Student: An arginine sits right beside a methionine on one helix of this site. The target is the phosphocarrier protein from Eggerthellaceae: MFSEKVTLVNPQGFHMRPASLIVAEVGKHDATVTIVRDGNEIPGNSLMAMMAAGIKCGEEIEIRAEGPEEEAAGRAIVDFIASGMGD

Our starting binder is a nanobody: DVQLVESGGGLVQAGGSLGLSCAASGTISSLNIMGWYRQAPGKQREMVATSLSGGFTDYADSAKGRFTISRDNAKNTVYLQMNSLKPEDTAVYYCNYLDLGAPPGEPDYWGQGTQVTVSS

Structure prediction before any mutation:
């Protein structure tokens, strides 16, 4: 299982565009991605759940990935978040 | 720029079915998200269903099990099949398009809306 913590650095945090891009990236991999925030698990393939969570700039979250491509999936998502999610 | 044209709205009895379509034209990106939103009188606009160009779909709890979003990428068209309709589904239904590769300041696009009315 891949597991790594990452902190959001973009001013708007999780909003529609970066959440949608995460869902798209997760769909490229044979792995289940989960975002963990304050002990709450958010499915990496659910735009609705990510938007409802309202994760903001400066928050630290954990990215978990499990499956045949868990390392590639987890690395891609962590790096995307760390880079500012295109913002 | 993108233009969205909705169709398929109308009046239907409770328990009935109705299909909506939304055709997008203009400069359509290969990586986009399209979706259906609705706004009932006196309420805020709410997300109903979304379809990512890569195939993922998601639904509001109120739509799960009754509504199905689908898309035809060759026609840049998204559909919403609504079954087991209830009077509380009465709203103006709007199509939305967002280019996921666009810069952060680029706006999303909205259709003009199509009225769905469910009589008891």
């Amino acid at each position: 299982m891949f597991s790594e913590k990452v902190t959001l650095v973009n001013p708007q945090g999780f909003h529609m565009r970066p959440a949608s891009l995460i869902v798209a990236e997760v769909g490229k991999h044979d792995a289940t991605v989960t975002i963990v925030r304050d002990g709450n698990e958010i499915p990496g393939n659910s735009l609705m759940a990510m938007m409802a969570a309202g994760i903001k700039c400066g928050e630290e979250i954990e990215i978990r990935a499990e499956g045949p491509e868990e390392e590639a999936a987890g690395r891609a998502i962590v790096d995307f978040i760390a880079s500012g999610m295109g913002d | 720029d993108v233009q969205l044209v909705e169709s398929g709205g109308g009046l239907v009895q409770a328990g009935g079915s109705l299909g909506l379509s939304c055709a997008a034209s203009g400069t359509i990106s290969s990586l986009n998200i399209m979706g259906w939103y609705r706004q009932a009188p006196g309420k805020q606009r709410e997300m109903v269903a979304t379809s990512l160009s890569g195939g993922f779909t998601d639904y509001a709890d109120s739509a799960k099990g009754r509504f199905t979003i689908s898309r035809d990428n060759a026609k840049n068209t998204v559909y919403l099949q609504m079954n087991s309709l209830k009077p509380e589904d009465t709203a103006v239904y709007y199509c939305n398009y967002l280019d996921l590769g666009a810069p952060p300041g680029e706006p999303d696009y909205w259709g003009q809306g199509t009225q769905v009315t469910v009589s008891s």

How do they meet?

Tutor: The structures here are models, and every effect on binding is a computed estimate that no experiment has checked. Numbering runs sequentially along each chain, without an antibody scheme. That arginine, target R17, hydrogen-bonds to the backbone of the binder's CDR3 loop, while CDR2 lies against target V23, A24 and S46 to M48. Each design mutates the template, the best binder so far.

Student: What happens with F to M at position 56, D to R at 58 and D to R at 99?

Tutor: The design scores far below the template, with no reliable pose. Binder D58 had hydrogen-bonded to target S46 and the backbone of L47 and M48. An acid suits the exposed amides at a helix's start, so arginine may fit badly, though the mutations come together.

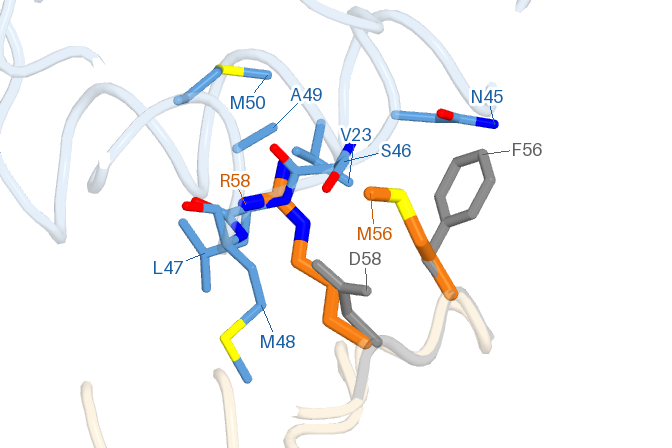
F to M at 56 and D to R at 58 are overlaid on the template's pose near target V23 and N45 to M48, with old side chains gray, new ones orange and target residues blue. Only one of the repeated predictions is pictured each time, with dashes for its possible hydrogen bonds; only those that persist from model to model count as bonds in the text.

Student: And F to W at position 56 with D to E at 99?

Tutor: Binding is far less likely by the model, which finds no settled pose. Binder F56 rested against target V23, G27 and N45, where tryptophan may be too bulky. Position 99 bonded to target R17 through its backbone, so glutamate's effect is unclear.

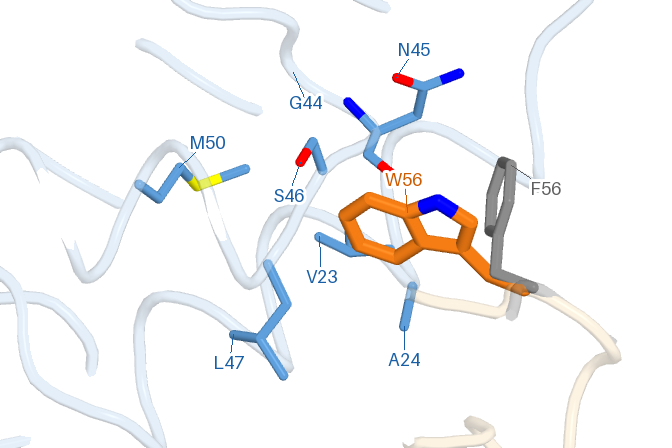
F to W at 56 is overlaid near target V23, A24 and N45.

Student: What about D to L at position 58, D to E at 99 and A to G at 102?

Tutor: It falls far below the template, and its placement is uncertain. Leucine cannot accept the hydrogen bonds binder D58 made, a plausible cause. The other two positions had reached target R17 through their backbones.

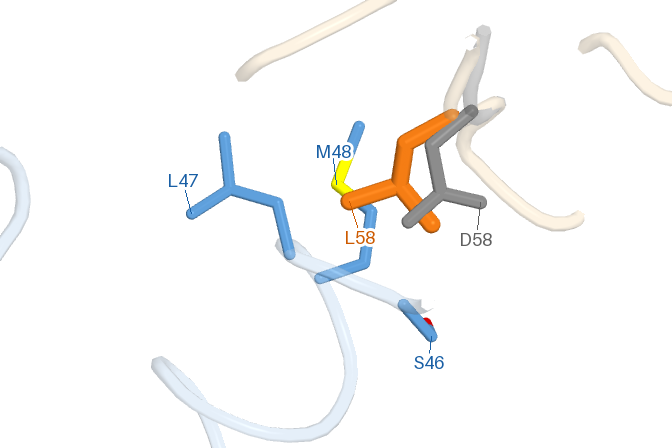
D to L at 58 is overlaid beside target S46, L47 and M48.

Student: Suppose we take D to F at position 58 and G to D at 101?

Tutor: That scores far lower, without a dependable pose. Binder G101 only grazed target R17, and an acid there evidently cannot rescue a design that puts a nonpolar ring against target S46.

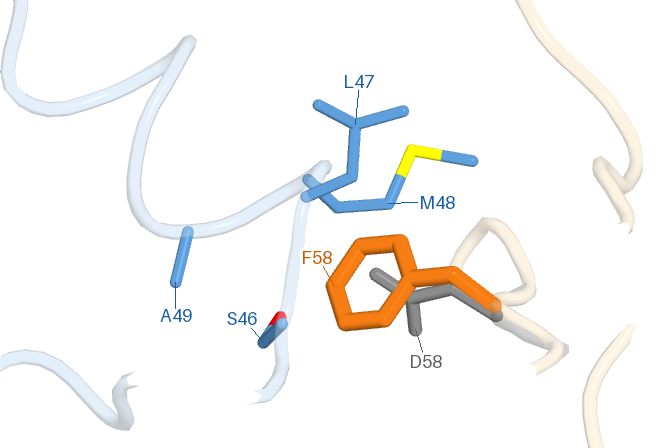
D to F at 58 is overlaid beside target S46 to A49.

Student: How about L to R at position 52 and Y to V at 59?

Tutor: The pair scores below the template, and the docking is uncertain. Binder L52 lay on target V23 and A24, a nonpolar patch that probably disfavors charge. Binder Y59 merely brushed target M48.

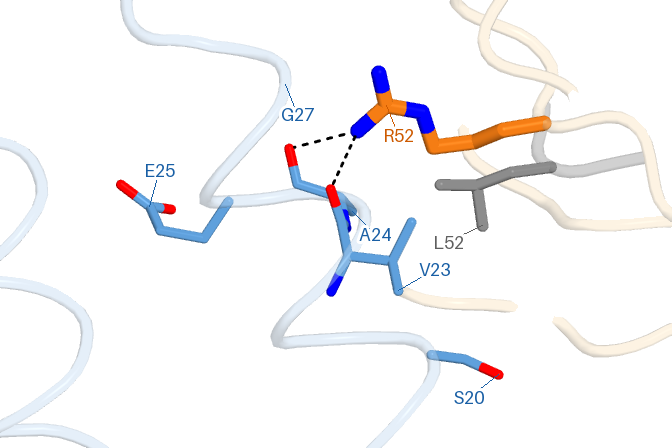
L to R at 52 is shown near target S20, V23 and A24.

Student: And D to R at position 58 with E to Y at 106?

Tutor: By the model, it is far less likely to bind, and no pose is trustworthy. Binder D58's bonding group is gone again. Binder E106 bonded to target R17 through its backbone, but losing its negative charge might also matter.

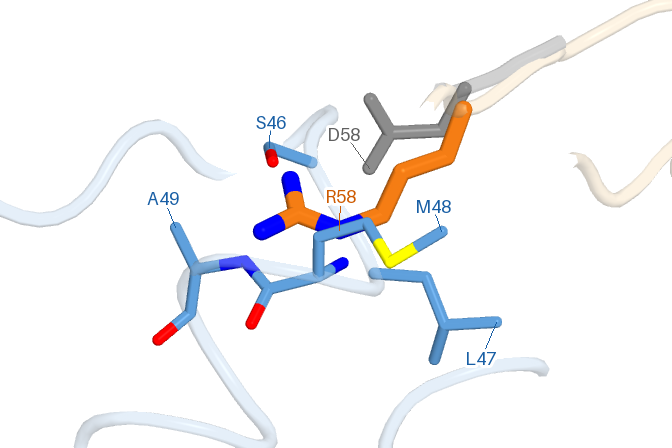
D to R at 58 is overlaid next to target S46 to A49.

Student: What of L to F at position 52, D to L at 58 and A to Q at 102?

Tutor: This lands far below the template, with no firm placement. It removes the acid facing target S46 and adds bulk by target V23 and R17, so the blame cannot be divided.

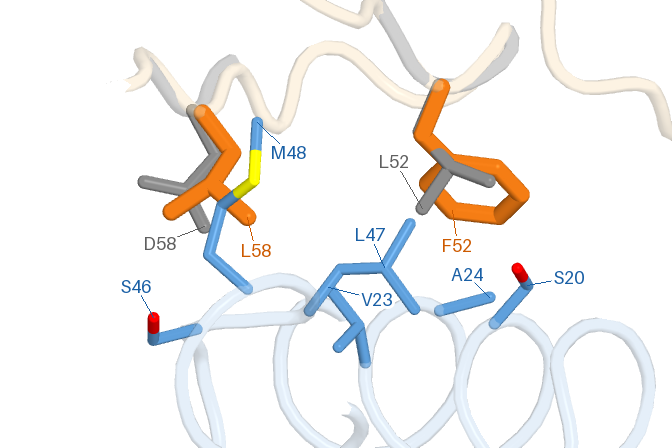
L to F at 52 and D to L at 58 are overlaid near target V23, A24 and S46 to M48.

Student: And F to L at position 56 with A to G at 102?

Tutor: This design scores above the template and replaces it. Binder L56 only skims target V23 and G27, where phenylalanine packed, and binder G102 keeps the backbone bond to target R17. Glycine may let the loop settle more easily, but the contacts don't explain the gain.

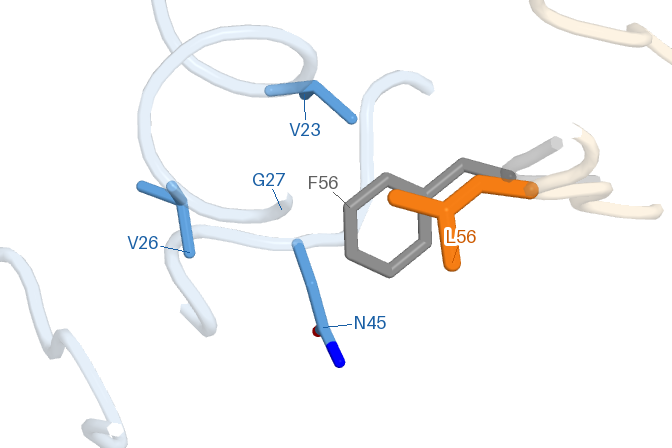
F to L at 56 is shown near target V23, G27 and N45.

Student: From there, D to L at position 58 and L to Y at 100?

Tutor: It scores far below the new template and lacks a credible pose. Besides the loss of binder D58's bonds, tyrosine may crowd target S20 and L21, where binder L100 sat.

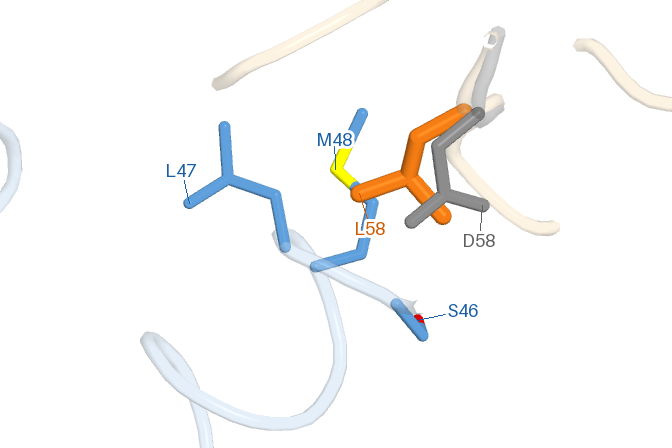
D to L at 58 is overlaid against target S46, L47 and M48.

Student: What about D to S at position 58, L to F at 98 and G to A at 102?

Tutor: The model rates binding far less likely and cannot place the binder confidently. Serine is polar but perhaps too short to replace aspartate. Phenylalanine could also disturb binder L98's fit against target M16 and R17, while alanine just restores the starting residue.

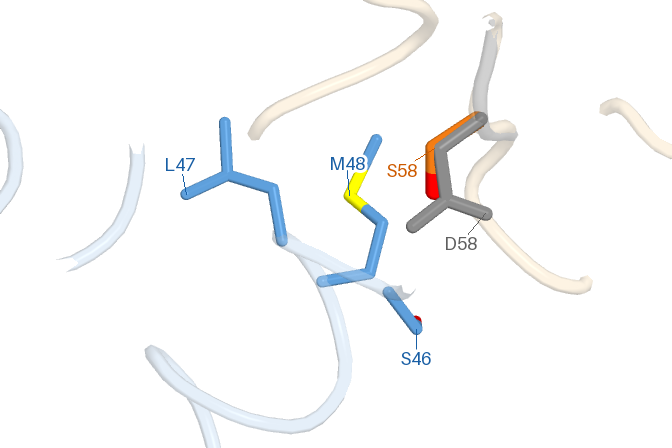
D to S at 58 is overlaid beside target S46, L47 and M48.

Student: And L to Y at position 31 with L to D at 100?

Tutor: That comes out far below the template, with no clear pose. Binder L31 hardly reached target A24, but binder L100 covered target S20 and L21. Even near an arginine, that spot may prefer a nonpolar side chain.

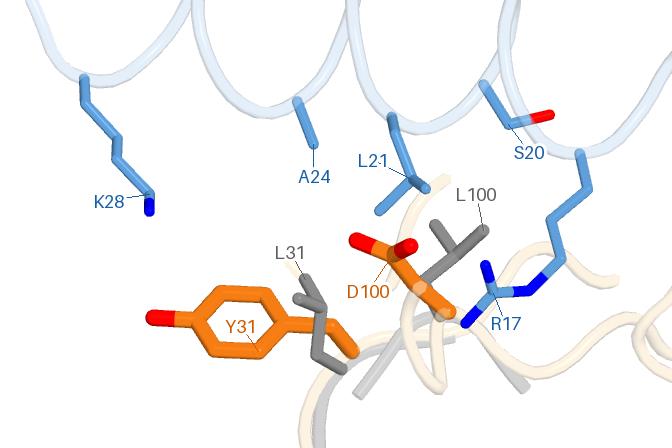
L to Y at 31 and L to D at 100 are overlaid near target R17, S20, L21 and A24.

Student: How about G to T at position 54 and Y to L at 59?

Tutor: The design is more likely to bind, by the model, and becomes the template. Binder position 54 has no lasting target contact either way, and 59 still just brushes target M48. Binder I33 now packs against target M16, so the benefit may be indirect.

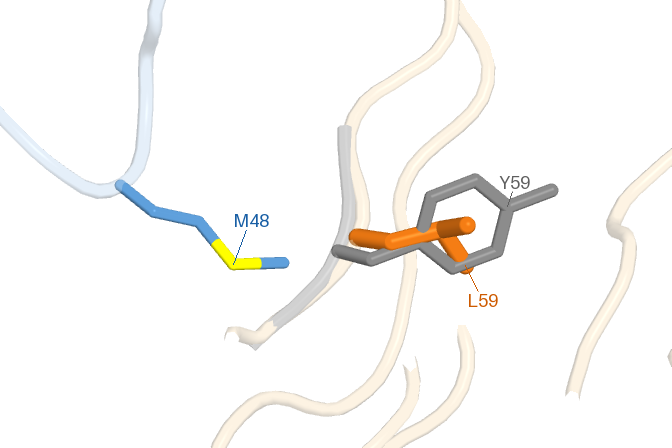
Y to L at 59 is shown beside target M48.

Student: Then I to L at position 33 and L to K at 52?

Tutor: It scores far lower, and the pose becomes unreliable. Binder I33 touched target M16 and S20, and leucine is a mild substitute. Lysine, like arginine earlier, brings charge to target V23 and A24, making it the likelier cause.

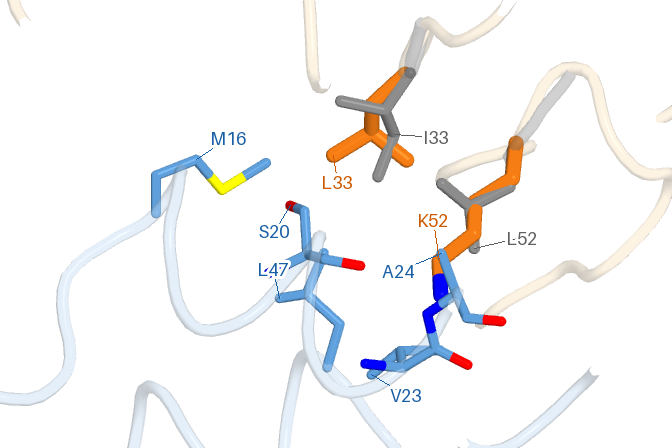
I to L at 33 and L to K at 52 are overlaid near target M16, S20, V23 and A24.

Student: And D to K at position 58 with G to K at 102?

Tutor: This sits far below the template, without a convincing pose. One lysine removes the hydrogen-bond acceptor facing target S46, and the other puts positive charge near target R17. Either could hurt.

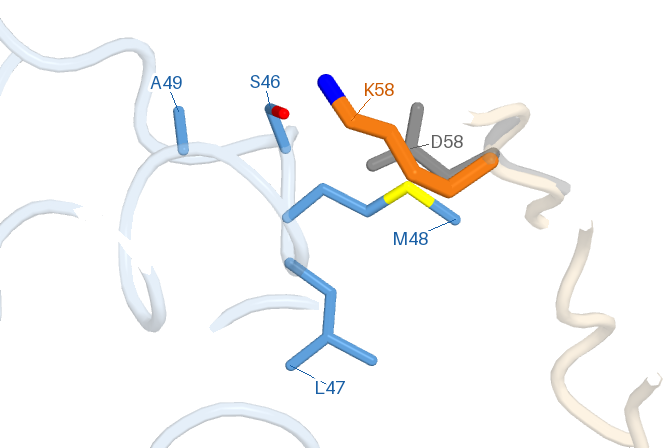
D to K at 58 is overlaid beside target S46 to A49.

Student: What about I to V at position 33 and L to Y at 52?

Tutor: Binding is far less likely, by the model. Binder Y52 gains a hydrogen bond to target S20's backbone but leaves A24. The shorter binder V33 loses target M16, and binder D58 loses its bond to target M48's backbone. The new bond apparently cannot repay those losses.

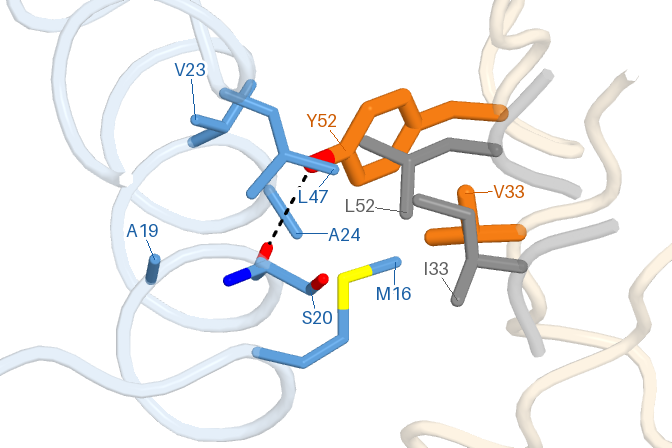
I to V at 33 and L to Y at 52 are shown near target M16, S20, V23 and A24.

Student: And I to L at position 33, D to N at 99 and G to L at 101?

Tutor: These score above the template and are carried forward. Binder L33 keeps target M16 and trades S20 for L47, perhaps a better nonpolar match. Binder positions 99 and 101 only graze target R17, before and after, and contacts with target L21 and G86 disappear. No single mutation can claim the gain.

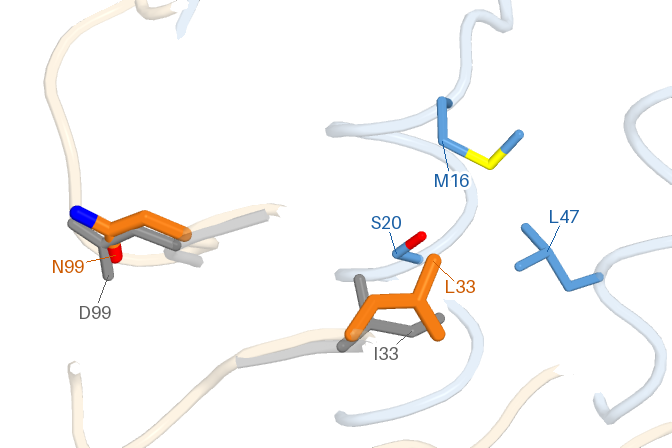
I to L at 33 and D to N at 99 are shown with target M16, S20 and L47.

Student: What about L to F at position 33 and L to P at 100?

Tutor: The result is below the template. Binder F33 still meets target M16 and L47. Binder P100 keeps the backbone bond to target R17 but packs on L21 instead of R17. Despite some new packing elsewhere, binder D58 loses its bond to target L47's backbone, which may explain the drop.

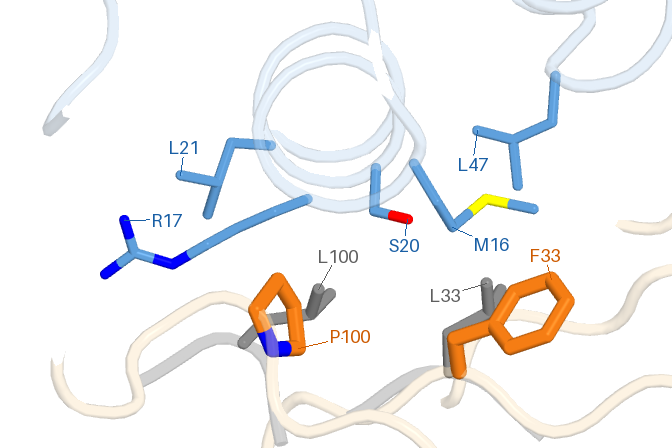
L to F at 33 and L to P at 100 are shown among target M16, R17, S20, L21 and L47.

Student: And L to V at position 31 with N to I at 99?

Tutor: That scores far below the template. Binder V31 loses light contact with target L21 and A24, binder I99 still skims target R17, and binder D58 stops packing against target S46. Such small shifts don't explain so large a fall.

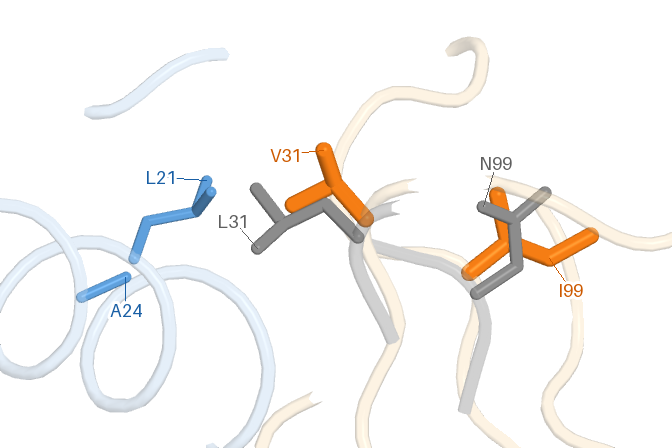
L to V at 31 and N to I at 99 are shown with target L21 and A24.

Student: How about L to I at position 56 and L to V at 101?

Tutor: The model makes this more likely to bind, so it takes over as template. Binder I56 packs on target V23 as leucine did, and position 101 still grazes target R17. Binder L100 regains target L21 and binder P104 packs against target R17, suggesting a better-seated loop.

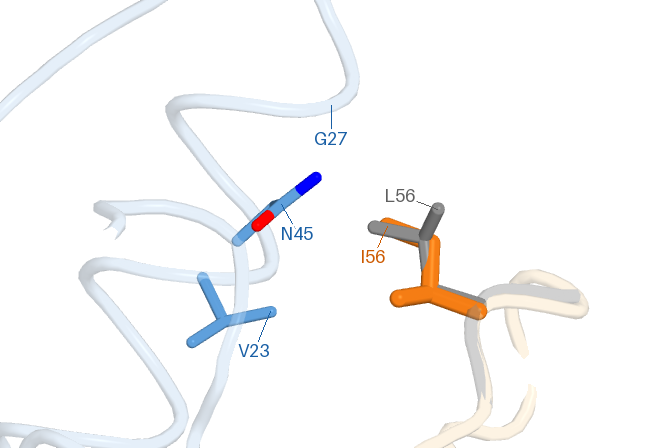
L to I at 56 is shown near target V23, G27 and N45.

Student: Which design is best overall?

Tutor: That last one, which scores far above the start and has a confidently predicted interface. It carries L33, T54, I56, L59, N99, V101 and G102: DVQLVESGGGLVQAGGSLGLSCAASGTISSLNLMGWYRQAPGKQREMVATSLSTGITDLADSAKGRFTISRDNAKNTVYLQMNSLKPEDTAVYYCNYLNLVGPPGEPDYWGQGTQVTVSS

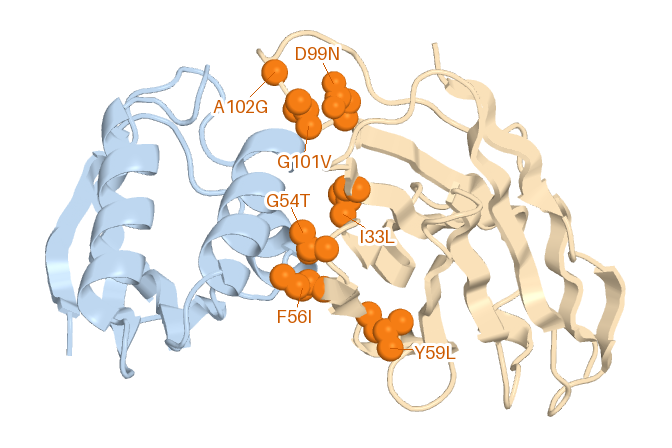
The final complex has the target pale blue, the binder pale orange and the side chains that differ from the start as orange spheres.

Student: So what does this target want from a binder?

Tutor: The predictions favor aspartate at binder position 58, bonding to target S46 and the backbone of L47 and M48. Every design replacing it scores far lower, though none changes it alone. They also favor a CDR3 that offers target R17 backbone bonds at 99, 100 and 102, with glycine at 102 and leucines at 98 and 100 covering target M16 to L21.

Elsewhere they favor medium-sized nonpolar side chains on the binder: L33 against target M16 and L47, M47 against target M16, M48 and M51, L52 against target V23 and A24, and I56 against target V23. They argue against positive charges or rings at binder position 52, swapping out L100, and any mutation that weakens the hydrogen bonds of D58.